# Substitutions in an antibody Fv against a DUF2188 domain-containing protein

The binder covers a mixed surface of the DUF2188 domain-containing protein: strands bearing nonpolar side chains and a lysine, the polar start of a helix, and an acidic C-terminal loop with a leucine-proline pair.

Target sequence: MTRTARIEPIKEETQESIIVSGWRVVDVTDPNGKREISRHETEPQAIEAARNYERETSSEPGSQPDDTQDYDGSELPRD

Starting Fv: VH: EVKLQESGPSLVKPSQTLSLTCSVTGDSITRGYWSWIRQFPGNRLEYMGFVWGEEDSVYNPSLKSRISITRDTSKNQYYLDLNSVTTEDTAVYYCANYGLKYWGQGTTVTVSS VL: DIELTQSPATLSVTPGNSVSISCRASQSITDSNGYKLLFWYQQKSHESPRLLIKYGSILMSGIPSRFSGSGSGTDFTLSINSVETEDLAVYFCQQYMRFPITFGGGTKLEIK

Predicted starting complex, target first:
Amino acid sequence: MTRTARIEPIKEETQESIIVSGWRVVDVTDPNGKREISRHETEPQAIEAARNYERETSSEPGSQPDDTQDYDGSELPRD
Amino acid sequence: EVKLQESGPSLVKPSQTLSLTCSVTGDSITRGYWSWIRQFPGNRLEYMGFVWGEEDSVYNPSLKSRISITRDTSKNQYYLDLNSVTTEDTAVYYCANYGLKYWGQGTTVTVSS
Amino acid sequence: DIELTQSPATLSVTPGNSVSISCRASQSITDSNGYKLLFWYQQKSHESPRLLIKYGSILMSGIPSRFSGSGSGTDFTLSINSVETEDLAVYFCQQYMRFPITFGGGTKLEIK
Repeated sequence: MTRTARIEPIKEETQESIIVSGWRVVDVTDPNGKREISRHETEPQAIEAARNYERETSSEPGSQPDDTQDYDGSELPRD
Repeated sequence: EVKLQESGPSLVKPSQTLSLTCSVTGDSITRGYWSWIRQFPGNRLEYMGFVWGEEDSVYNPSLKSRISITRDTSKNQYYLDLNSVTTEDTAVYYCANYGLKYWGQGTTVTVSS
Repeated sequence: DIELTQSPATLSVTPGNSVSISCRASQSITDSNGYKLLFWYQQKSHESPRLLIKYGSILMSGIPSRFSGSGSGTDFTLSINSVETEDLAVYFCQQYMRFPITFGGGTKLEIK
């Protein structure tokens, strides 16, 4: 079964404003059973996690909703 | 190829609401995150906020009580409303995707009596 | 908010020479995994900004290889090797380590 993930900002309400406190990965394969997979400090961490999740749940990438913009995990610096 | 185009009035009177439209072609706004940015005289850039999903938005706290960003997926458009404007809101207004790779051409808005 | 301070504010250069533009952040914009949340833009007169470099050092497709980015933590540099007359522009750095997204004040590159 191929799973589809996307990332979303995490909103946090403070005394004076709503801020973005991080990014979460959400499995959106079932529109009625959407669930959070993981939370991350930054968008590129979440993008990498979302791509890893889809890779681990798929034999090859089928079409996946593009829930990230301009993402290419192979281009992000690591180490 | 994704293209963004701003439209709206170029002159707004103080205390009124500035309303702008961004028309998006080449991709659906149902995916991703969509931003407004403004550039003041003297080149300073200010990120205003973004919208995603069904009516989810986050705004720069400096604008929190005055700003609203909304979208209409049937028209593939998203909107900026900035209320209670002053001459300090005179700027070039850009729409852009969240990654700030694709920008509109910008629209100049002057706030003046 | 994370403040980005660019230096110099204005830079005048003869074509063929190389330049460097500094961007310093008020706090680290390199995340716990080493991702550098720093971006560089070029804005020519009467145009919208153009993304040159993402994540501190990754050159965008279609950008000439004479542009490069380096740095980490709070200190980042845009380098232009062998400046050409078409490089006349204002250059901005931008971060999204923390909301709200902020920009540097810009560096105007003038060509002699």

All structures and changes in binding described here are computed, not measured. Heavy- and light-chain residues carry the prefixes H: and L:, target residues carry none, and numbering is sequential along each chain rather than by an antibody scheme.

Initially, the heavy chain lies over the strands at P9, K11, V20 and W23. The light chain covers the helix start, from T42 to E48, and the loop at L76 and P77. Each step modifies the baseline, the best design so far, and its substitutions carry forward only if it improves on that design.

## The strand face, helix start and C-terminal loop

In step 1, one would expect the H:R31K + L:G34L + L:Y55N variant to bind more weakly than the baseline. The ring of L:Y55, in CDR-L2, rests against P44, L76 and P77, spanning helix and loop. Asparagine only grazes E75, and the binder shifts on the target. Since the other substituted positions make little or no contact, loss of this nonpolar packing is the likeliest cause.

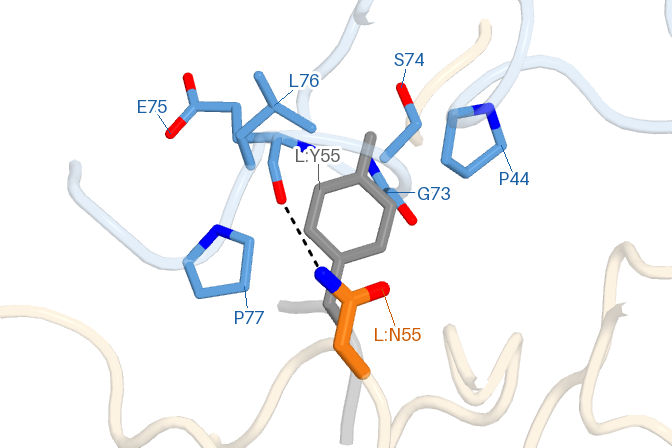
L:Y55N beside P44, E75, L76 and P77, with the old side chain gray, the new one orange and target residues blue. These views use one predicted model apiece and draw its polar contacts as dashes; only those that persist from model to model count as bonds in the text.

In step 2, H:W52Q + L:N33Q + L:G34Y lowers predicted binding. H:W52, in CDR-H2, lies against P9 and K11, whereas glutamine holds neither. L:Q33 keeps the asparagine's contact with Q45, and L:Y34 finds no stable partner. This points to the missing indole, whose broad face suits a proline ring and the hydrocarbon stem of a lysine.

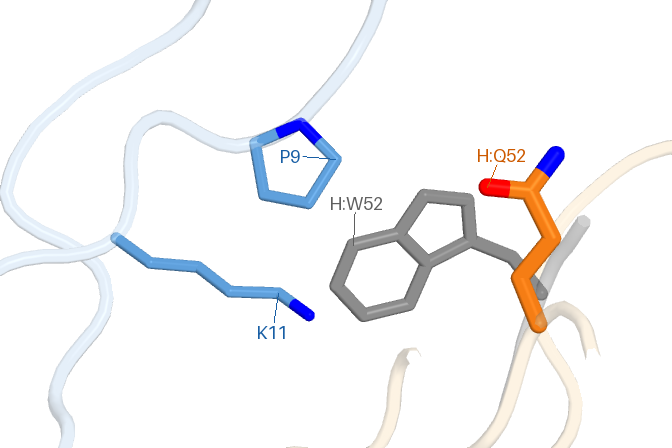
H:W52Q with target residues P9 and K11.

For binding to the target, H:R31M + H:F50S + L:Y35E in step 3 is predicted to be strongly detrimental. In the baseline, H:F50 covers P9 and V20, while L:Y35 in CDR-L1 contacts P44, Q45, L76 and P77 and hydrogen-bonds to E48. The variant cannot be placed reliably, so its contacts are unknown. Removing both rings and putting a carboxylate near E48 could each contribute.

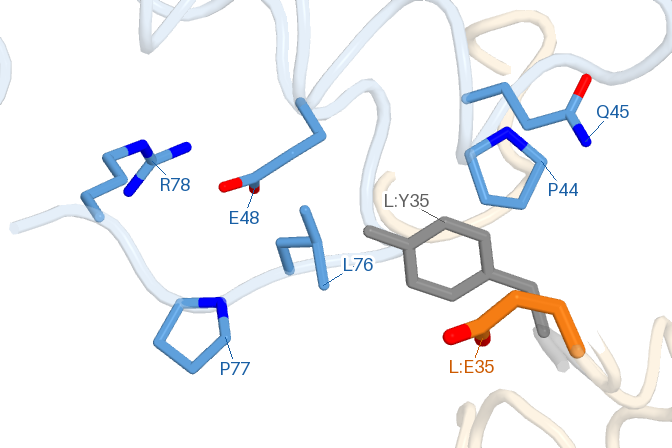
L:Y35E with P44, Q45, E48, L76 and P77.

All told, the H:R31K + L:S32P + L:I58R variant of step 4 is predicted to bind more weakly. Proline lacks the hydroxyl of L:S32, and the hydrogen bond to Q45 disappears. L:R58 exchanges the isoleucine's packing against L76 and P77 for a salt bridge to D70. The binder shifts, also losing the L:D31 hydrogen bond to Q45 and the contacts of L:Y55 with L76 and L:M97 with E41. The new charge pair apparently cannot repay these losses.

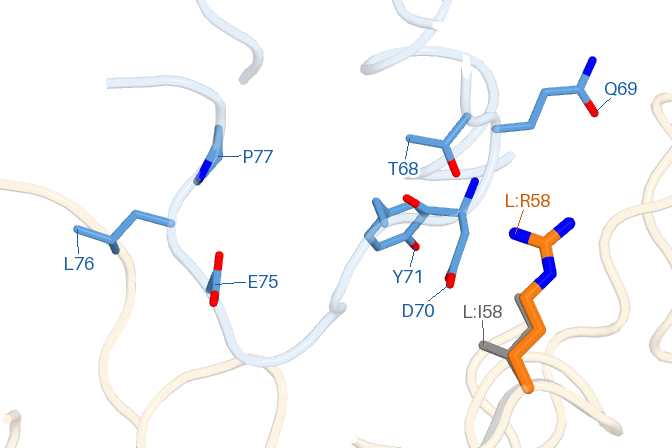
L:I58R with loop residues including D70, L76 and P77.

Owing to H:Y98T + L:D31P + L:Y96L in step 5, the modelled complex weakens greatly. L:D31 hydrogen-bonds to T42 and Q45 at the start of the helix, where a carboxylate is generally well suited, but proline merely touches Q45. L:L96 meets P44 in place of the tyrosine's hydrogen bond to E43, and H:T98 leaves W23 for Q69. H:Y33 also turns from I7 and P9 to E43, so the damage seems spread across both chains.

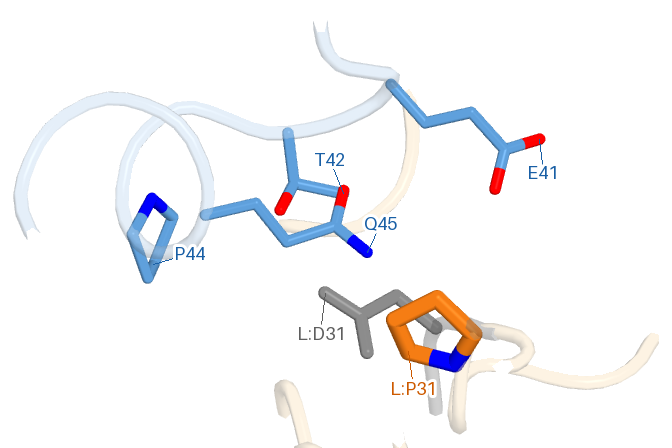
L:D31P with E41, T42, P44 and Q45.

In step 6, one would expect the H:R31T + H:Y98F + L:G34L variant to bind about as tightly as the baseline, which stays in place. H:F98, in CDR-H3, keeps the contact with W23 and adds E43, while H:Y33 loses W23. Neither H:T31 nor L:L34 engages the target steadily. The hydroxyl of H:Y98 appears dispensable.

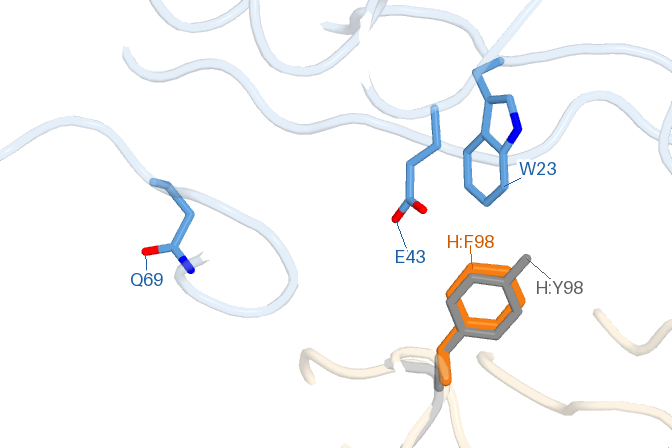
H:Y98F with W23, E43 and Q69.

In step 7, H:W52F + H:S57T + L:D31A sharply lowers predicted binding. No dependable bound arrangement emerges, so only the old contacts offer clues. Alanine cannot reproduce the side-chain hydrogen bonding of L:D31 at T42 and Q45, and phenylalanine offers P9 and K11 less surface than tryptophan. H:S57 bonds to K11 through its backbone, which threonine could in principle preserve, making the other substitutions stronger suspects.

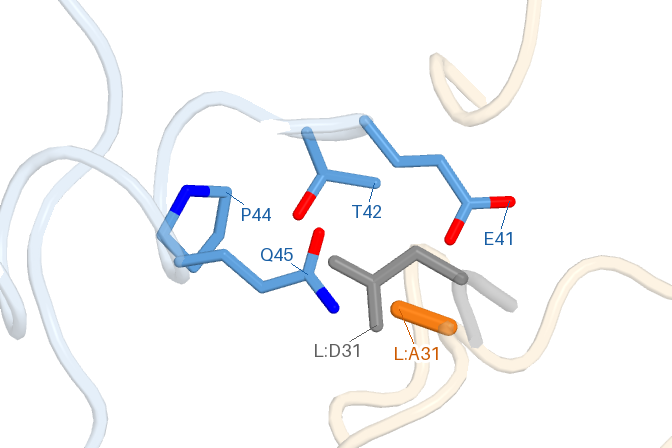
L:D31A with E41, T42, P44 and Q45.

## The strand around I18 and the loop around P77

For binding to the target, H:Y33Q + H:S57W + L:F99W in step 8 is predicted to be beneficial, and the variant becomes the baseline. H:W57 trades the backbone hydrogen bond to K11 for packing against I18, which H:V58 now also reaches. In CDR-L3, L:W99 extends the phenylalanine's contact with V20 to I19. H:Q33 still meets P9 and W23, though here without the bond to the I7 backbone, and L:M97 loses E41. Wider burial of the nonpolar strand plausibly outweighs these losses, although no substitution is tested alone.

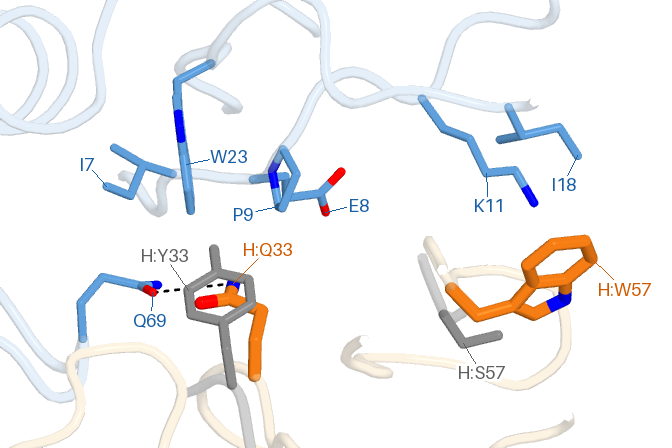
H:Y33Q and H:S57W with I7, P9, K11, I18 and W23.

All told, the L:I58F + L:M60E + L:Y96V variant of step 9 is predicted to bind more strongly, and it replaces the baseline. L:F58 sits against P77, as the isoleucine does. The other positions have no persistent contact before or after, since L:Y96 has already lost its bond to E43. An aromatic ring may fit the proline better, but the contacts do not explain the gain.

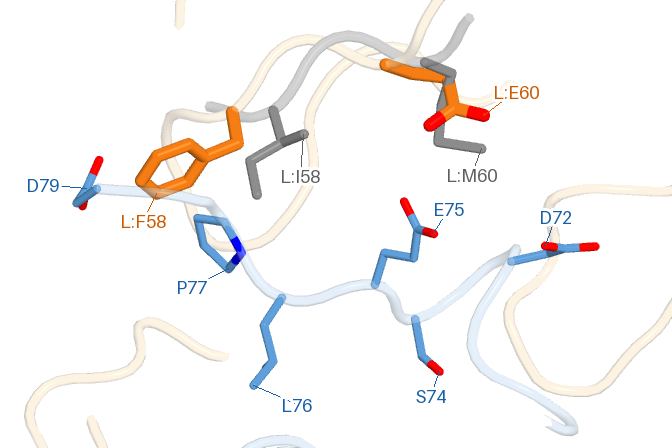
L:I58F and L:M60E with E75, L76, P77 and D79.

## The P9 and W23 patch and the light-chain loops

With H:F50L + H:Y59S + H:Y98F in step 10, the modelled complex stays about as stable as before, and the baseline is unchanged. Leucine gives up the packing of H:F50 against P9 and V20, retaining only a glancing contact with P9. H:F98 again touches W23 and E43. H:S59, like the tyrosine, only brushes I18, while H:W57 loses that residue. A ring at H:50 therefore seems unnecessary.

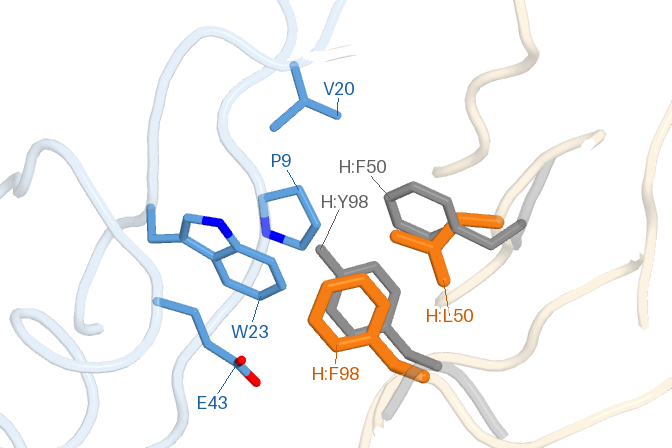
H:Y98F and H:F50L with P9, V20, W23 and E43.

In step 11, one would expect the H:K101H + L:K54D + L:Y55P variant to bind more weakly than the baseline. Proline forfeits the contacts of L:Y55 with P44, L76 and P77, and L:Y35 loses L76. In the framework, L:D54 replaces a lysine that skims E75, bringing negative charge toward an acidic loop. H:H101 gains a hydrogen bond to the D72 backbone and contact with G73, apparently too little to compensate. As in step 1, the lost tyrosine is a likely cause.

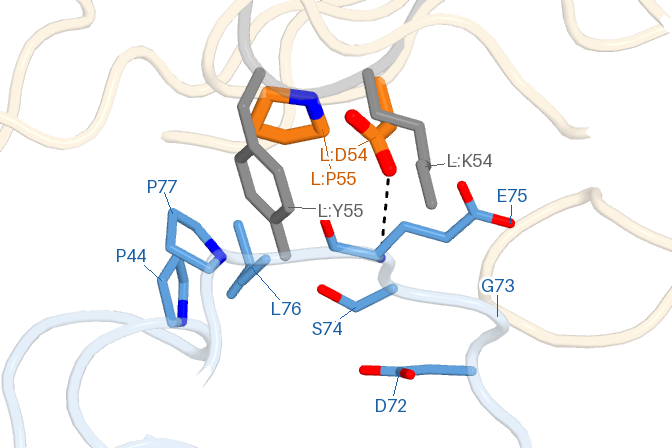
L:Y55P and L:K54D with P44, E75, L76 and P77.

In step 12, H:F50I + H:Y98E raises predicted binding, and both substitutions enter the baseline. Isoleucine, like leucine earlier, leaves V20 and scarcely reaches P9. Glutamate preserves the contact with W23 but sits close to the similarly charged E43. Reduced packing and possible repulsion would ordinarily be unfavorable, so the contacts leave this improvement unexplained.

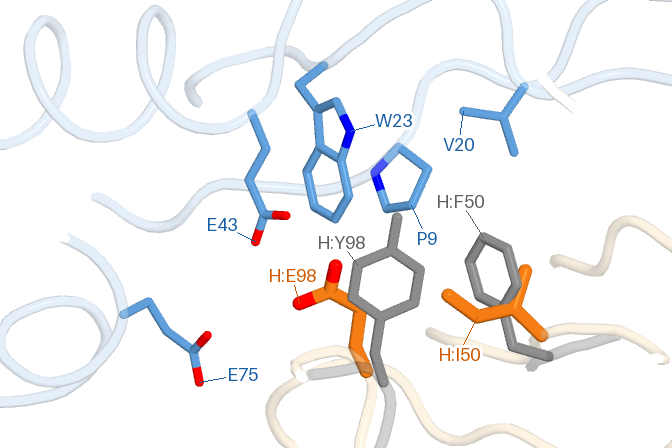
H:Y98E and H:F50I with P9, V20, W23 and E43.

For binding to the target, H:D56F + L:I29D + L:Y35D in step 13 is predicted to be severely detrimental. In the baseline, H:D56 has only marginal contact with K11 and L:I29 has no steady partner, whereas L:Y35 lies against P44, Q45 and L76 and bonds to E48. The variant has no trustworthy placement. As in step 3, an acid replaces this tyrosine near E48, probably costing packing and adding repulsion. A charge at L:29 might also disturb the fold of CDR-L1.

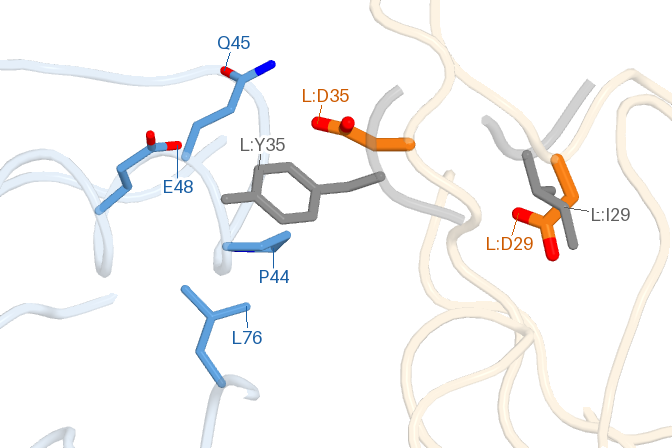
L:Y35D and L:I29D, overlaid on the baseline pose, with P44, Q45, E48 and L76.

All told, the L:I29V + L:I101P variant of step 14 is predicted to bind much as the baseline does, and it is not retained. Neither position holds the target before or after, which fits the neutral result. A contact gained between H:P61 and S17 brings no evident advantage.

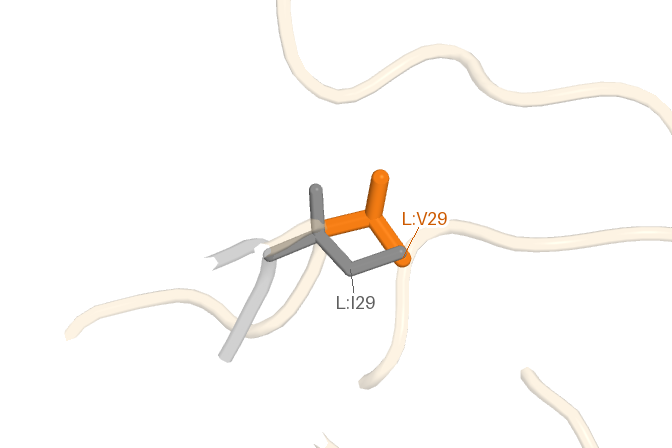
L:I29V, with no target residue near enough to be drawn.

Owing to H:W52L + H:E98R + L:K54N in step 15, the modelled complex weakens greatly. H:W52 covers E8, P9 and K11, but leucine retains only P9, and H:Q33 loses its hold on I7, P9 and W23. H:R98 keeps W23 and forms salt bridges with E43 and D72, while L:54 remains peripheral. The new charge pairs seem unable to offset the disrupted strand contacts, and the arginine may itself contribute to that disruption.

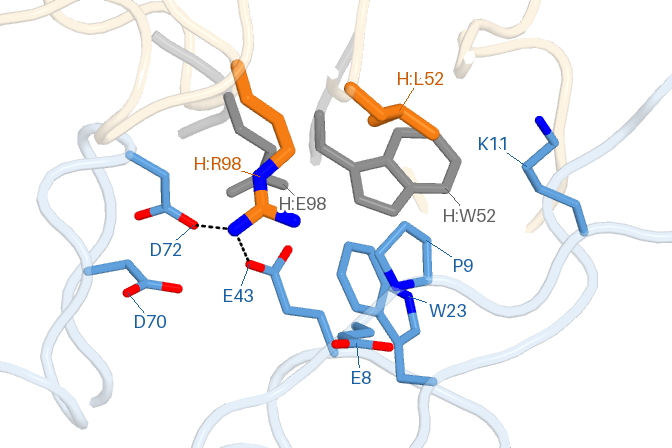
H:E98R and H:W52L with E8, P9, K11, W23, E43 and D72.

## The whole interface

The best design is that of step 12, which is predicted to bind far better than the starting Fv. It carries H:Y33Q + H:F50I + H:S57W + H:Y98E + L:I58F + L:M60E + L:Y96V + L:F99W, accumulated in steps 8, 9 and 12.

Final Fv: VH: EVKLQESGPSLVKPSQTLSLTCSVTGDSITRGQWSWIRQFPGNRLEYMGIVWGEEDWVYNPSLKSRISITRDTSKNQYYLDLNSVTTEDTAVYYCANEGLKYWGQGTTVTVSS VL: DIELTQSPATLSVTPGNSVSISCRASQSITDSNGYKLLFWYQQKSHESPRLLIKYGSFLESGIPSRFSGSGSGTDFTLSINSVETEDLAVYFCQQVMRWPITFGGGTKLEIK

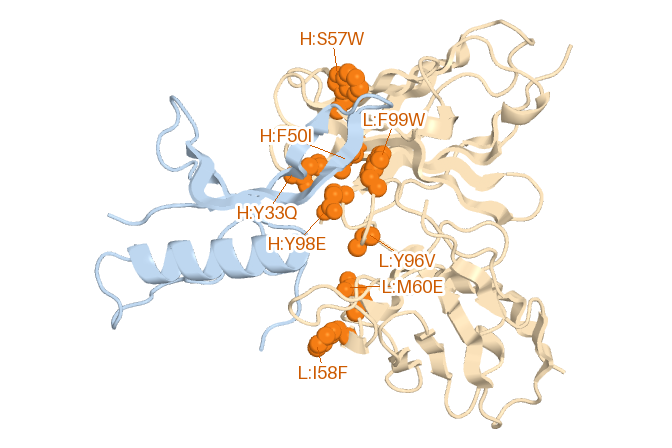
The final complex, with the target pale blue, the binder pale orange and side chains that differ from the start as orange spheres.

On the strands, the predictions favor broad nonpolar coverage: H:W52 over P9 and K11, with H:W57, H:V58 and L:W99 along I18 to V20. Tyrosine or glutamine can serve at H:33, since in the final design H:Q33 covers P9 and W23 and recovers the bond to the I7 backbone. Designs with leucine or isoleucine at H:50, and phenylalanine or glutamate at H:98, also hold up.

At the helix start, the predictions favor small hydrogen-bonding side chains, L:D31 and L:S32, with L:R98 pairing with E41 nearby. Between helix and loop they favor aromatic rings, particularly L:Y35 and L:Y55, with a nonpolar residue at L:58 against P77.

Because the substitutions come in groups, these assignments remain inferences. The changes that recur in variants with weaker predicted binding, and so are best avoided, are acids at L:35, smaller residues at H:52, and removal of L:D31 or L:Y55. New salt bridges to this acidic target do not rescue the variants that give up established packing and hydrogen bonds.